The target is UPF0303 protein lp_3613 from Lactobacillaceae, possibly a single domain of it: MMIDQNKIIGQEKNALLTHFNLDDVDKLVISLKKIGRENFDKVCILIKINKRIVFFHAGTQTTNENNLWIHKKANVVDKFDHSSLFEKAIYEENPDKFYINNGLSRRDYAIVGGGFPIGLESTGIIGSLIVSGLTDTEDHDLAYQALIDIQSQQS

The starting binder is a nanobody, numbered sequentially along its chain: QVQLQESGGGLVQAGGSLRLSCTYSGQTSGILALGWFRQAPGKERETVATILRIGDSTQYADAVKGRFTISRDNAKDTVYLEMNSLKPEDTAVYYCASETLTKDGDTEFNWGQGTQVTVSS

Structure prediction before any mutation:
Amino acid sequence: MMIDQNKIIGQEKNALLTHFNLDDVDKLVISLKKIGRENFDKVCILIKINKRIVFFHAGTQTTNENNLWIHKKANVVDKFDHSSLFEKAIYEENPDKFYINNGLSRRDYAIVGGGFPIGLESTGIIGSLIVSGLTDTEDHDLAYQALIDIQSQQS
Amino acid sequence: QVQLQESGGGLVQAGGSLRLSCTYSGQTSGILALGWFRQAPGKERETVATILRIGDSTQYADAVKGRFTISRDNAKDTVYLEMNSLKPEDTAVYYCASETLTKDGDTEFNWGQGTQVTVSS
Repeated sequence: MMIDQNKIIGQEKNALLTHFNLDDVDKLVISLKKIGRENFDKVCILIKINKRIVFFHAGTQTTNENNLWIHKKANVVDKFDHSSLFEKAIYEENPDKFYINNGLSRRDYAIVGGGFPIGLESTGIIGSLIVSGLTDTEDHDLAYQALIDIQSQQS
Repeated sequence: QVQLQESGGGLVQAGGSLRLSCTYSGQTSGILALGWFRQAPGKERETVATILRIGDSTQYADAVKGRFTISRDNAKDTVYLEMNSLKPEDTAVYYCASETLTKDGDTEFNWGQGTQVTVSS
């Protein structure tokens, strides 16, 4: 079954926040723990603001390979301002075109779910939340649900 | 809210197998966990099996370990209970339930209507 691009774009729009500062990083981590439960030990998590790493978690059941995937996913989000699952969906029929058309290497970029832009309603994309360790759709969903959870607390 | 609909119940001989399905719909984005519960006549409802939405971590009641398997199909918004080596004591109404986030950061449970499973000797 093909990945639904419209669903993913809808998620990115639904997850826009009113603000996201360093205190909000703590809230996002709390939400990731609450939603992930025992899976929090199975994932690596990276949070960036303006491409600066402001949080990193290496779950007790993860390895250095998860760190490699996290950076490749982050590069996709940072370059394209969309989730890494959205980019996967665009190029689903021929993933090689992602790399060829953009002049990019598989060494540095991976169109695999788990990278999610952090956006503000009136400003645009200002950071990223990256999850690696489960299936790519589960990594994506954990990121999405955590952002929605903190968004619901901002009203 | 989340709506849940069970199917697949029925009459089966002891030692037999049965597969229950539960389709969930509505405001499903906040679901954290799904589960199967059962209630036999004259007894309280008890947990049978649960599965997390993310990571598919499962838990089972001791009485069903090794015989029952919970699983989910993300594409179909469906959770399953595969029941093998059924015994007469497995006879009950089986309920599907979801644990779902609320806007206040708490959780709530939503329940299906139940499906009857009867195991004859």

All structures and binding effects here are computed estimates, untested by experiment.

The nanobody sits against a mostly helical surface. In CDR1, the S29 backbone hydrogen-bonds to target Q145, and L32 rests on target I35 and R37. In CDR2, L52 lies against target R37 and E38, R53 forms a salt bridge with target D141, and I54 touches target L142. The I54 and G55 backbones hydrogen-bond to target N39 and E138, respectively. Binder D56 lies near the like-charged E138, and binder S57 hydrogen-bonds to target E38. In CDR3, E99 pairs with target R37.

Every replacement is in the binder, and each variant is compared with the parent, the best design so far.

Problem: In your opinion, do L101F and G105E push predicted affinity up or down?

Solution: Down. These CDR3 positions only graze the target, L101 at K34 and I35, and G105 at K34. The variant has no reliable pose, so contacts cannot explain the loss, although glutamate might seem a good partner for lysine. The parent stays.

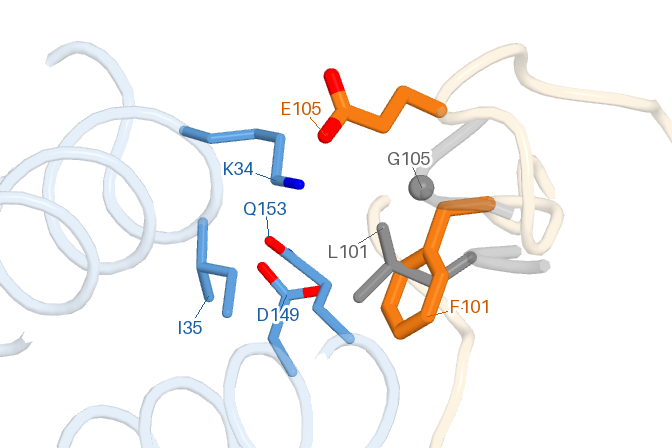
L101F and G105E overlaid on the parent's pose near target K34, I35, D149 and Q153, with old side chains gray, new ones orange and target residues blue. Throughout, dashed lines are the polar contacts of just the one model drawn; the text follows the consensus of the predictions, so the two can differ.

Problem: Tell me whether the S29I, T107S variant gains or loses modeled affinity.

Solution: It gains. I29 keeps the backbone bond to target Q145 and adds packing on Y144, whose ring suits a hydrophobic neighbor. Binder I31 gains a backbone bond to Q145, and binder L101 settles against target D149. Position 107 in CDR3 has no lasting contact either way, so S29I is the likelier cause. This variant becomes the parent.

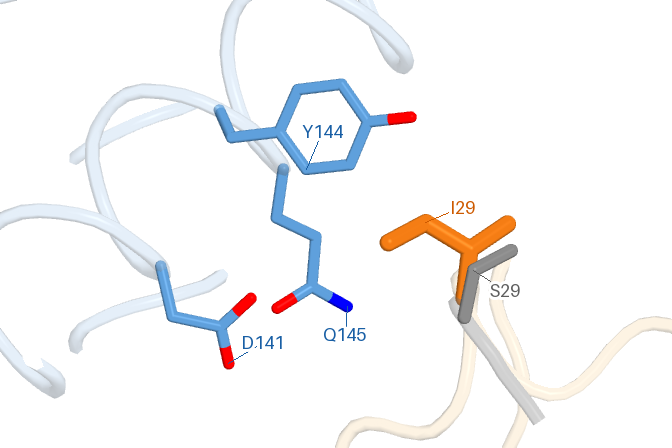
S29I with target D141, Y144 and Q145.

Problem: Do G30L and F109W make this a weaker binder in the model?

Solution: No, a stronger one. Position 30 in CDR1 still only brushes target Q145, and 109 in CDR3 stays off the interface. Elsewhere, binder R53 gains a hydrogen bond to Q145 and L101 packs against it, while the binder's L32 and L101 lose touch with target R37 and I35, respectively. The benefit may be indirect, through loop shape. Both replacements carry forward.

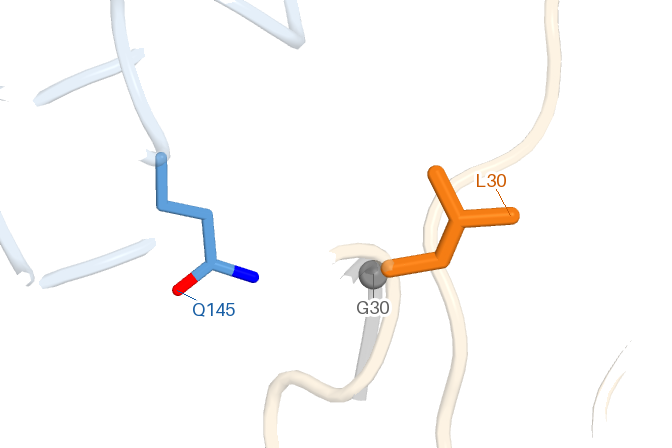
G30L with target Q145.

Problem: How is predicted binding affected by I29S and L30G?

Solution: Negatively. I29 lies against target Y144, Q145 and I148, whereas serine only skims the last two and loses the backbone bond. Position 30 remains marginal. Binder I31 and R53 lose their bonds to Q145, and I54 leaves target E138. The reverted CDR1 residues appear to support neighboring contacts, so the parent keeps them.

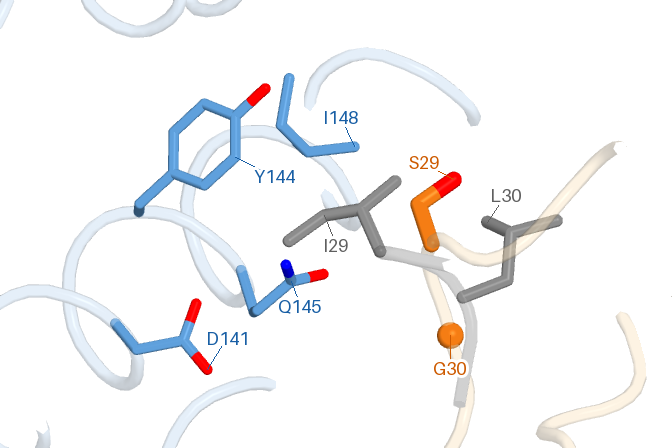
I29S and L30G with target D141, Y144, Q145 and I148.

Problem: Should I prioritize L32W with D106W when choosing binders to make?

Solution: No; predicted binding falls sharply. In the parent, L32 packs on target I35, and D106 in CDR3 grazes K34. No dependable pose emerges with the tryptophans. Their bulk may crowd this region, but neither can be singled out. The parent stays.

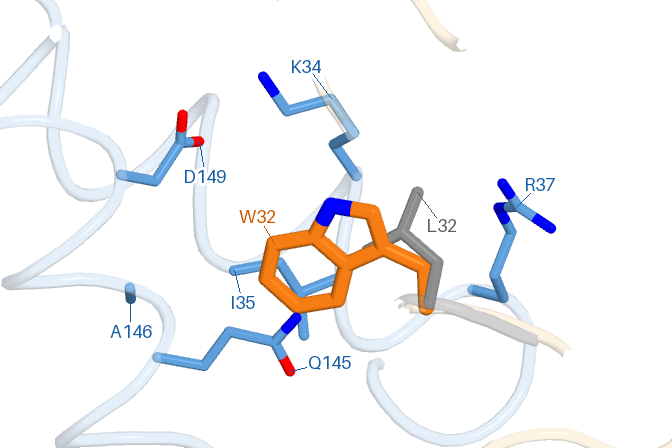
L32W overlaid on the parent's pose near target K34, I35, R37 and Q145.

Problem: Which way do you think D56G and S57L move computed affinity?

Solution: Up. Position 57 trades a hydrogen bond to target E38 for packing on E38 and N39, showing that polar residues can also offer surface to a leucine. Binder I54 adds contact with target Q145. Position 56 has no steady contact before or after, though removing an acid near an acidic surface may help. The pair enters the parent.

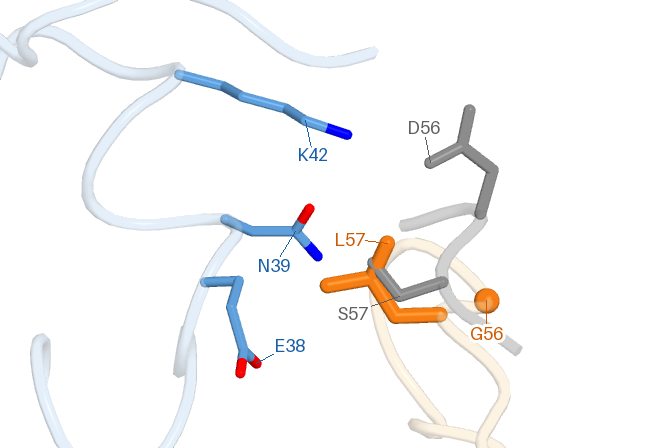
S57L and D56G with target E38, N39 and K42.

Problem: Tell me whether the I29S, G105F variant gains or loses predicted affinity.

Solution: It loses heavily, and the model cannot place it reliably. Serine removes the side chain that packs on target Y144, Q145 and I148. The parent's G105 now bonds through its backbone to target K34, a close approach that phenylalanine may obstruct. Neither replacement is kept.

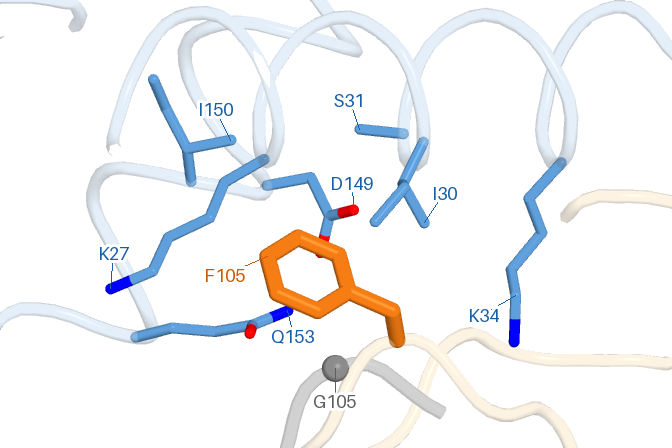
G105F with target residues including K34, D149 and Q153.

Problem: Do I29T and L57Y weaken modeled binding?

Solution: Yes, it is weaker. T29 retains target Y144 and the backbone bond to Q145, but no longer packs on Q145 or I148. Y57 keeps target E38 and loses N39. A new hydrogen bond from binder Q59 to E38 evidently does not make up for the reduced packing. The parent stays.

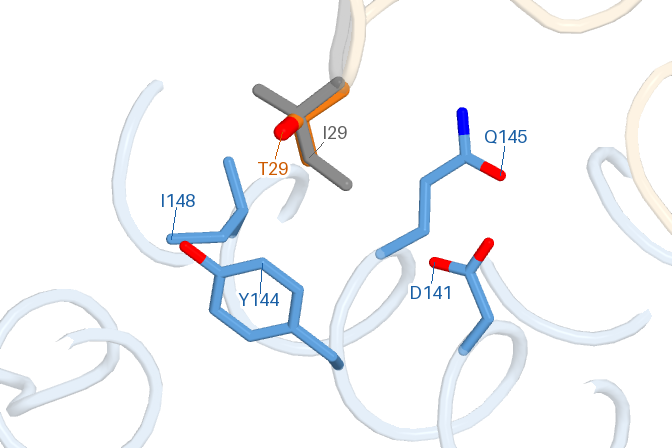
I29T with target D141, Y144, Q145 and I148.

Problem: How is computed binding affected by I29V and G105R?

Solution: Very negatively, with no trustworthy pose. Valine shortens the side chain facing target Y144 and I148, while arginine puts bulk and positive charge where glycine bonds to target K34. Arginine seems the more disruptive, but the two are not tested separately. Both are dropped.

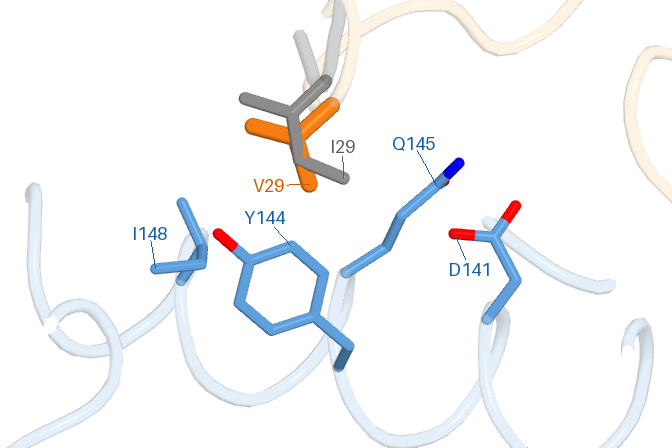
I29V with target D141, Y144, Q145 and I148.

Problem: Does L32Y with T102I deserve priority?

Solution: No; expected binding drops steeply. The parent's L32 nestles against target K34 and I35, while T102 in CDR3 just reaches D149 and S152. The variant's placement is uncertain. As with tryptophan, a ring at 32 may fit poorly, although T102I could contribute. The parent is unchanged.

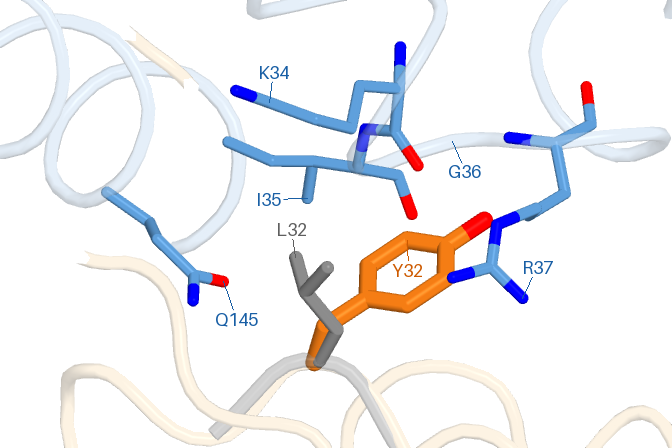
L32Y overlaid on the parent's pose near target K34, I35, R37 and Q145.

Problem: Would you say L32R and L101F push predicted affinity up or down?

Solution: Far down, leaving no credible pose. Arginine replaces the leucine on target K34 and I35, potentially bringing like charge toward K34 and R37. Phenylalanine replaces a leucine fitted against target K34, Q145 and D149. Either could upset the packing, and neither is kept.

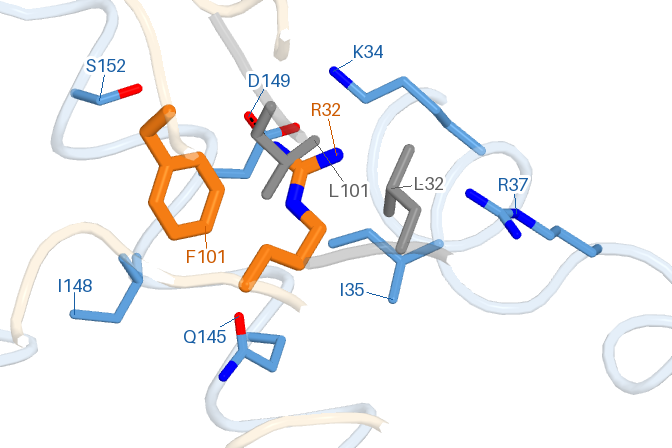
L101F and L32R with target residues including K34, I35, R37, Q145 and D149.

Problem: Tell me whether the L57V, E99K variant gains or loses computed affinity.

Solution: It loses a great deal and has no settled pose. Reversing the charge at 99 removes the acid paired with target R37 and probably creates repulsion. Valine may also reach target E38 and N39 less well than leucine. The parent stays.

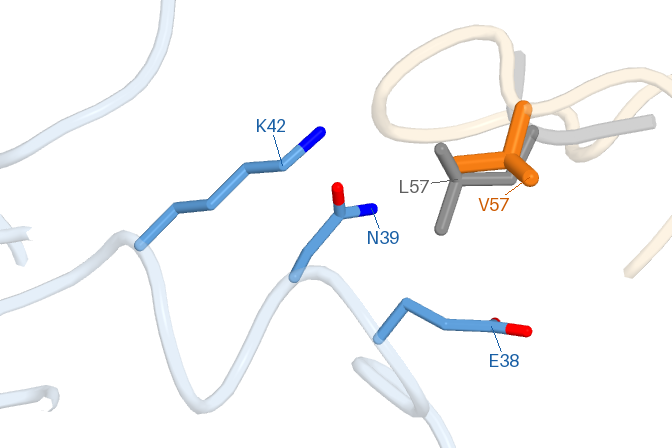
L57V with target E38, N39 and K42.

Problem: Do K103D and D106P make a weaker binder in the model?

Solution: Yes, much weaker. Both CDR3 positions are peripheral: 103 goes from brushing target S152 and Q153 to Q153 alone, and 106 loses its faint contact with K34. Yet binder G105 loses its bond to K34, and I54 lifts off target E138 and Q145. Proline's restricted backbone may reshape the loop, or the new acid may sit badly near target D149. Both are discarded.

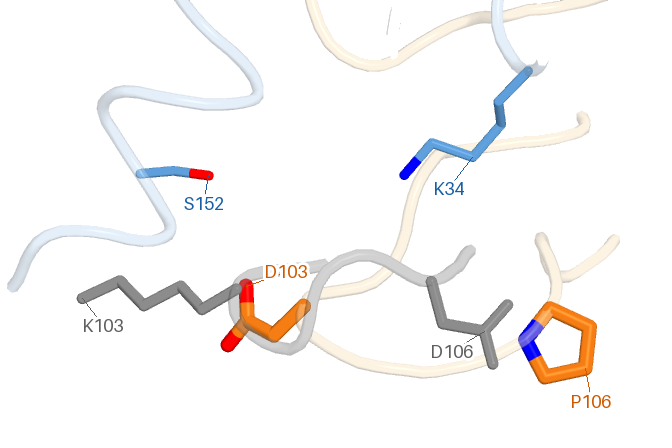
K103D and D106P with target K34 and S152.

Problem: How is predicted binding affected by L57I and L101Y?

Solution: Negatively, by a wide margin. The parent packs L57 on target E38 and N39, and L101 on K34, Q145 and D149. With no convincing pose, the cause is uncertain, but tyrosine, like phenylalanine, may be too large at 101. Isoleucine's different branching could also matter. The parent stays.

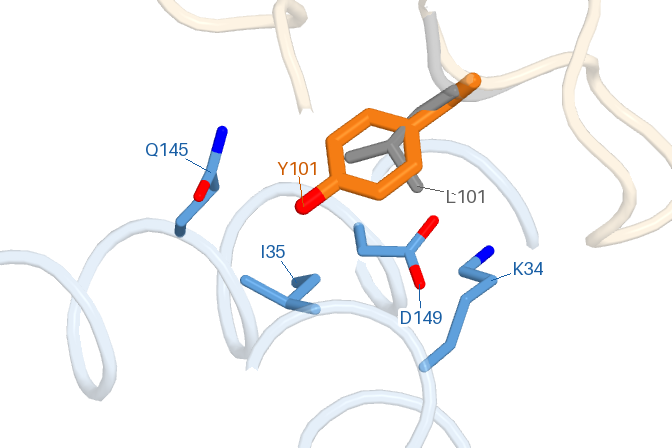
L101Y with target K34, I35, Q145 and D149.

Problem: Should I prioritize R53K with G105Q?

Solution: No; modeled binding falls markedly. Lysine keeps the charge but loses both the salt bridge to target D141 and the hydrogen bond to Q145, suggesting that arginine's reach and forked tip matter. Q105 gives up the backbone bond to target K34 and merely skirts K34, D149 and Q153. Binder I29 also stops packing on Q145. Neither replacement is kept.

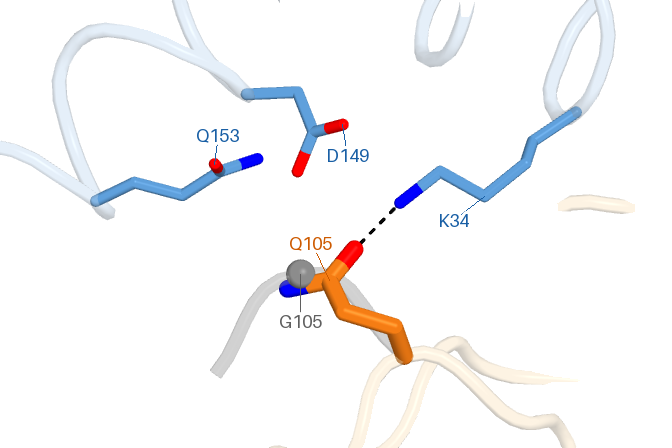
G105Q with target K34, D149 and Q153.

The best design carries S29I, G30L, D56G, S57L, T107S and F109W. It is predicted to bind far better than the start, with a confidently modeled interface: QVQLQESGGGLVQAGGSLRLSCTYSGQTILILALGWFRQAPGKERETVATILRIGGLTQYADAVKGRFTISRDNAKDTVYLEMNSLKPEDTAVYYCASETLTKDGDSEWNWGQGTQVTVSS

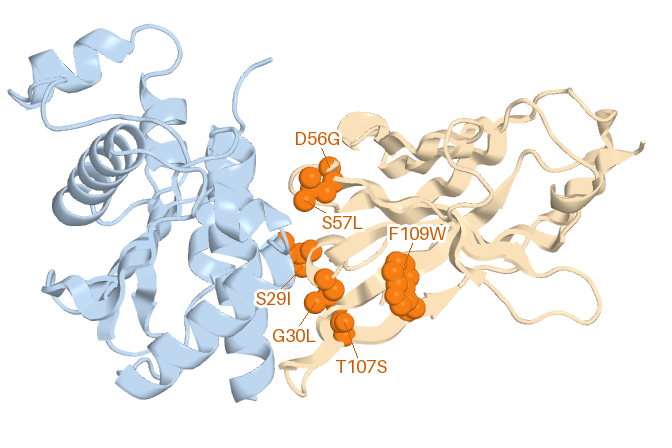
The final complex, with the target pale blue, the binder pale orange and side chains that differ from the start as orange spheres.

Because replacements come in pairs, individual preferences remain inferences. The predictions favor aliphatic side chains on the target's helices: binder I29 against Y144, Q145 and I148; L32 against K34 and I35; L57 against E38 and N39; and L101 against K34, Q145 and D149. They favor arginine at 53 for target D141 and Q145, an acid at 99 for target R37, and glycine at 105 for a backbone bond to target K34. Target Q145 is the hub, also bonding to the binder's backbone at 29 and 31. Binder L52, I54 and G55 support the interface but are never varied.

The predictions disfavor smaller or polar residues at 29, aromatic rings at 32 and 101, arginine at 32, lysine at 53 or 99, and added bulk at 105. They also discourage exchanging L57 for valine, isoleucine or tyrosine, and combining K103D with D106P, which appears to disturb contacts well beyond those positions.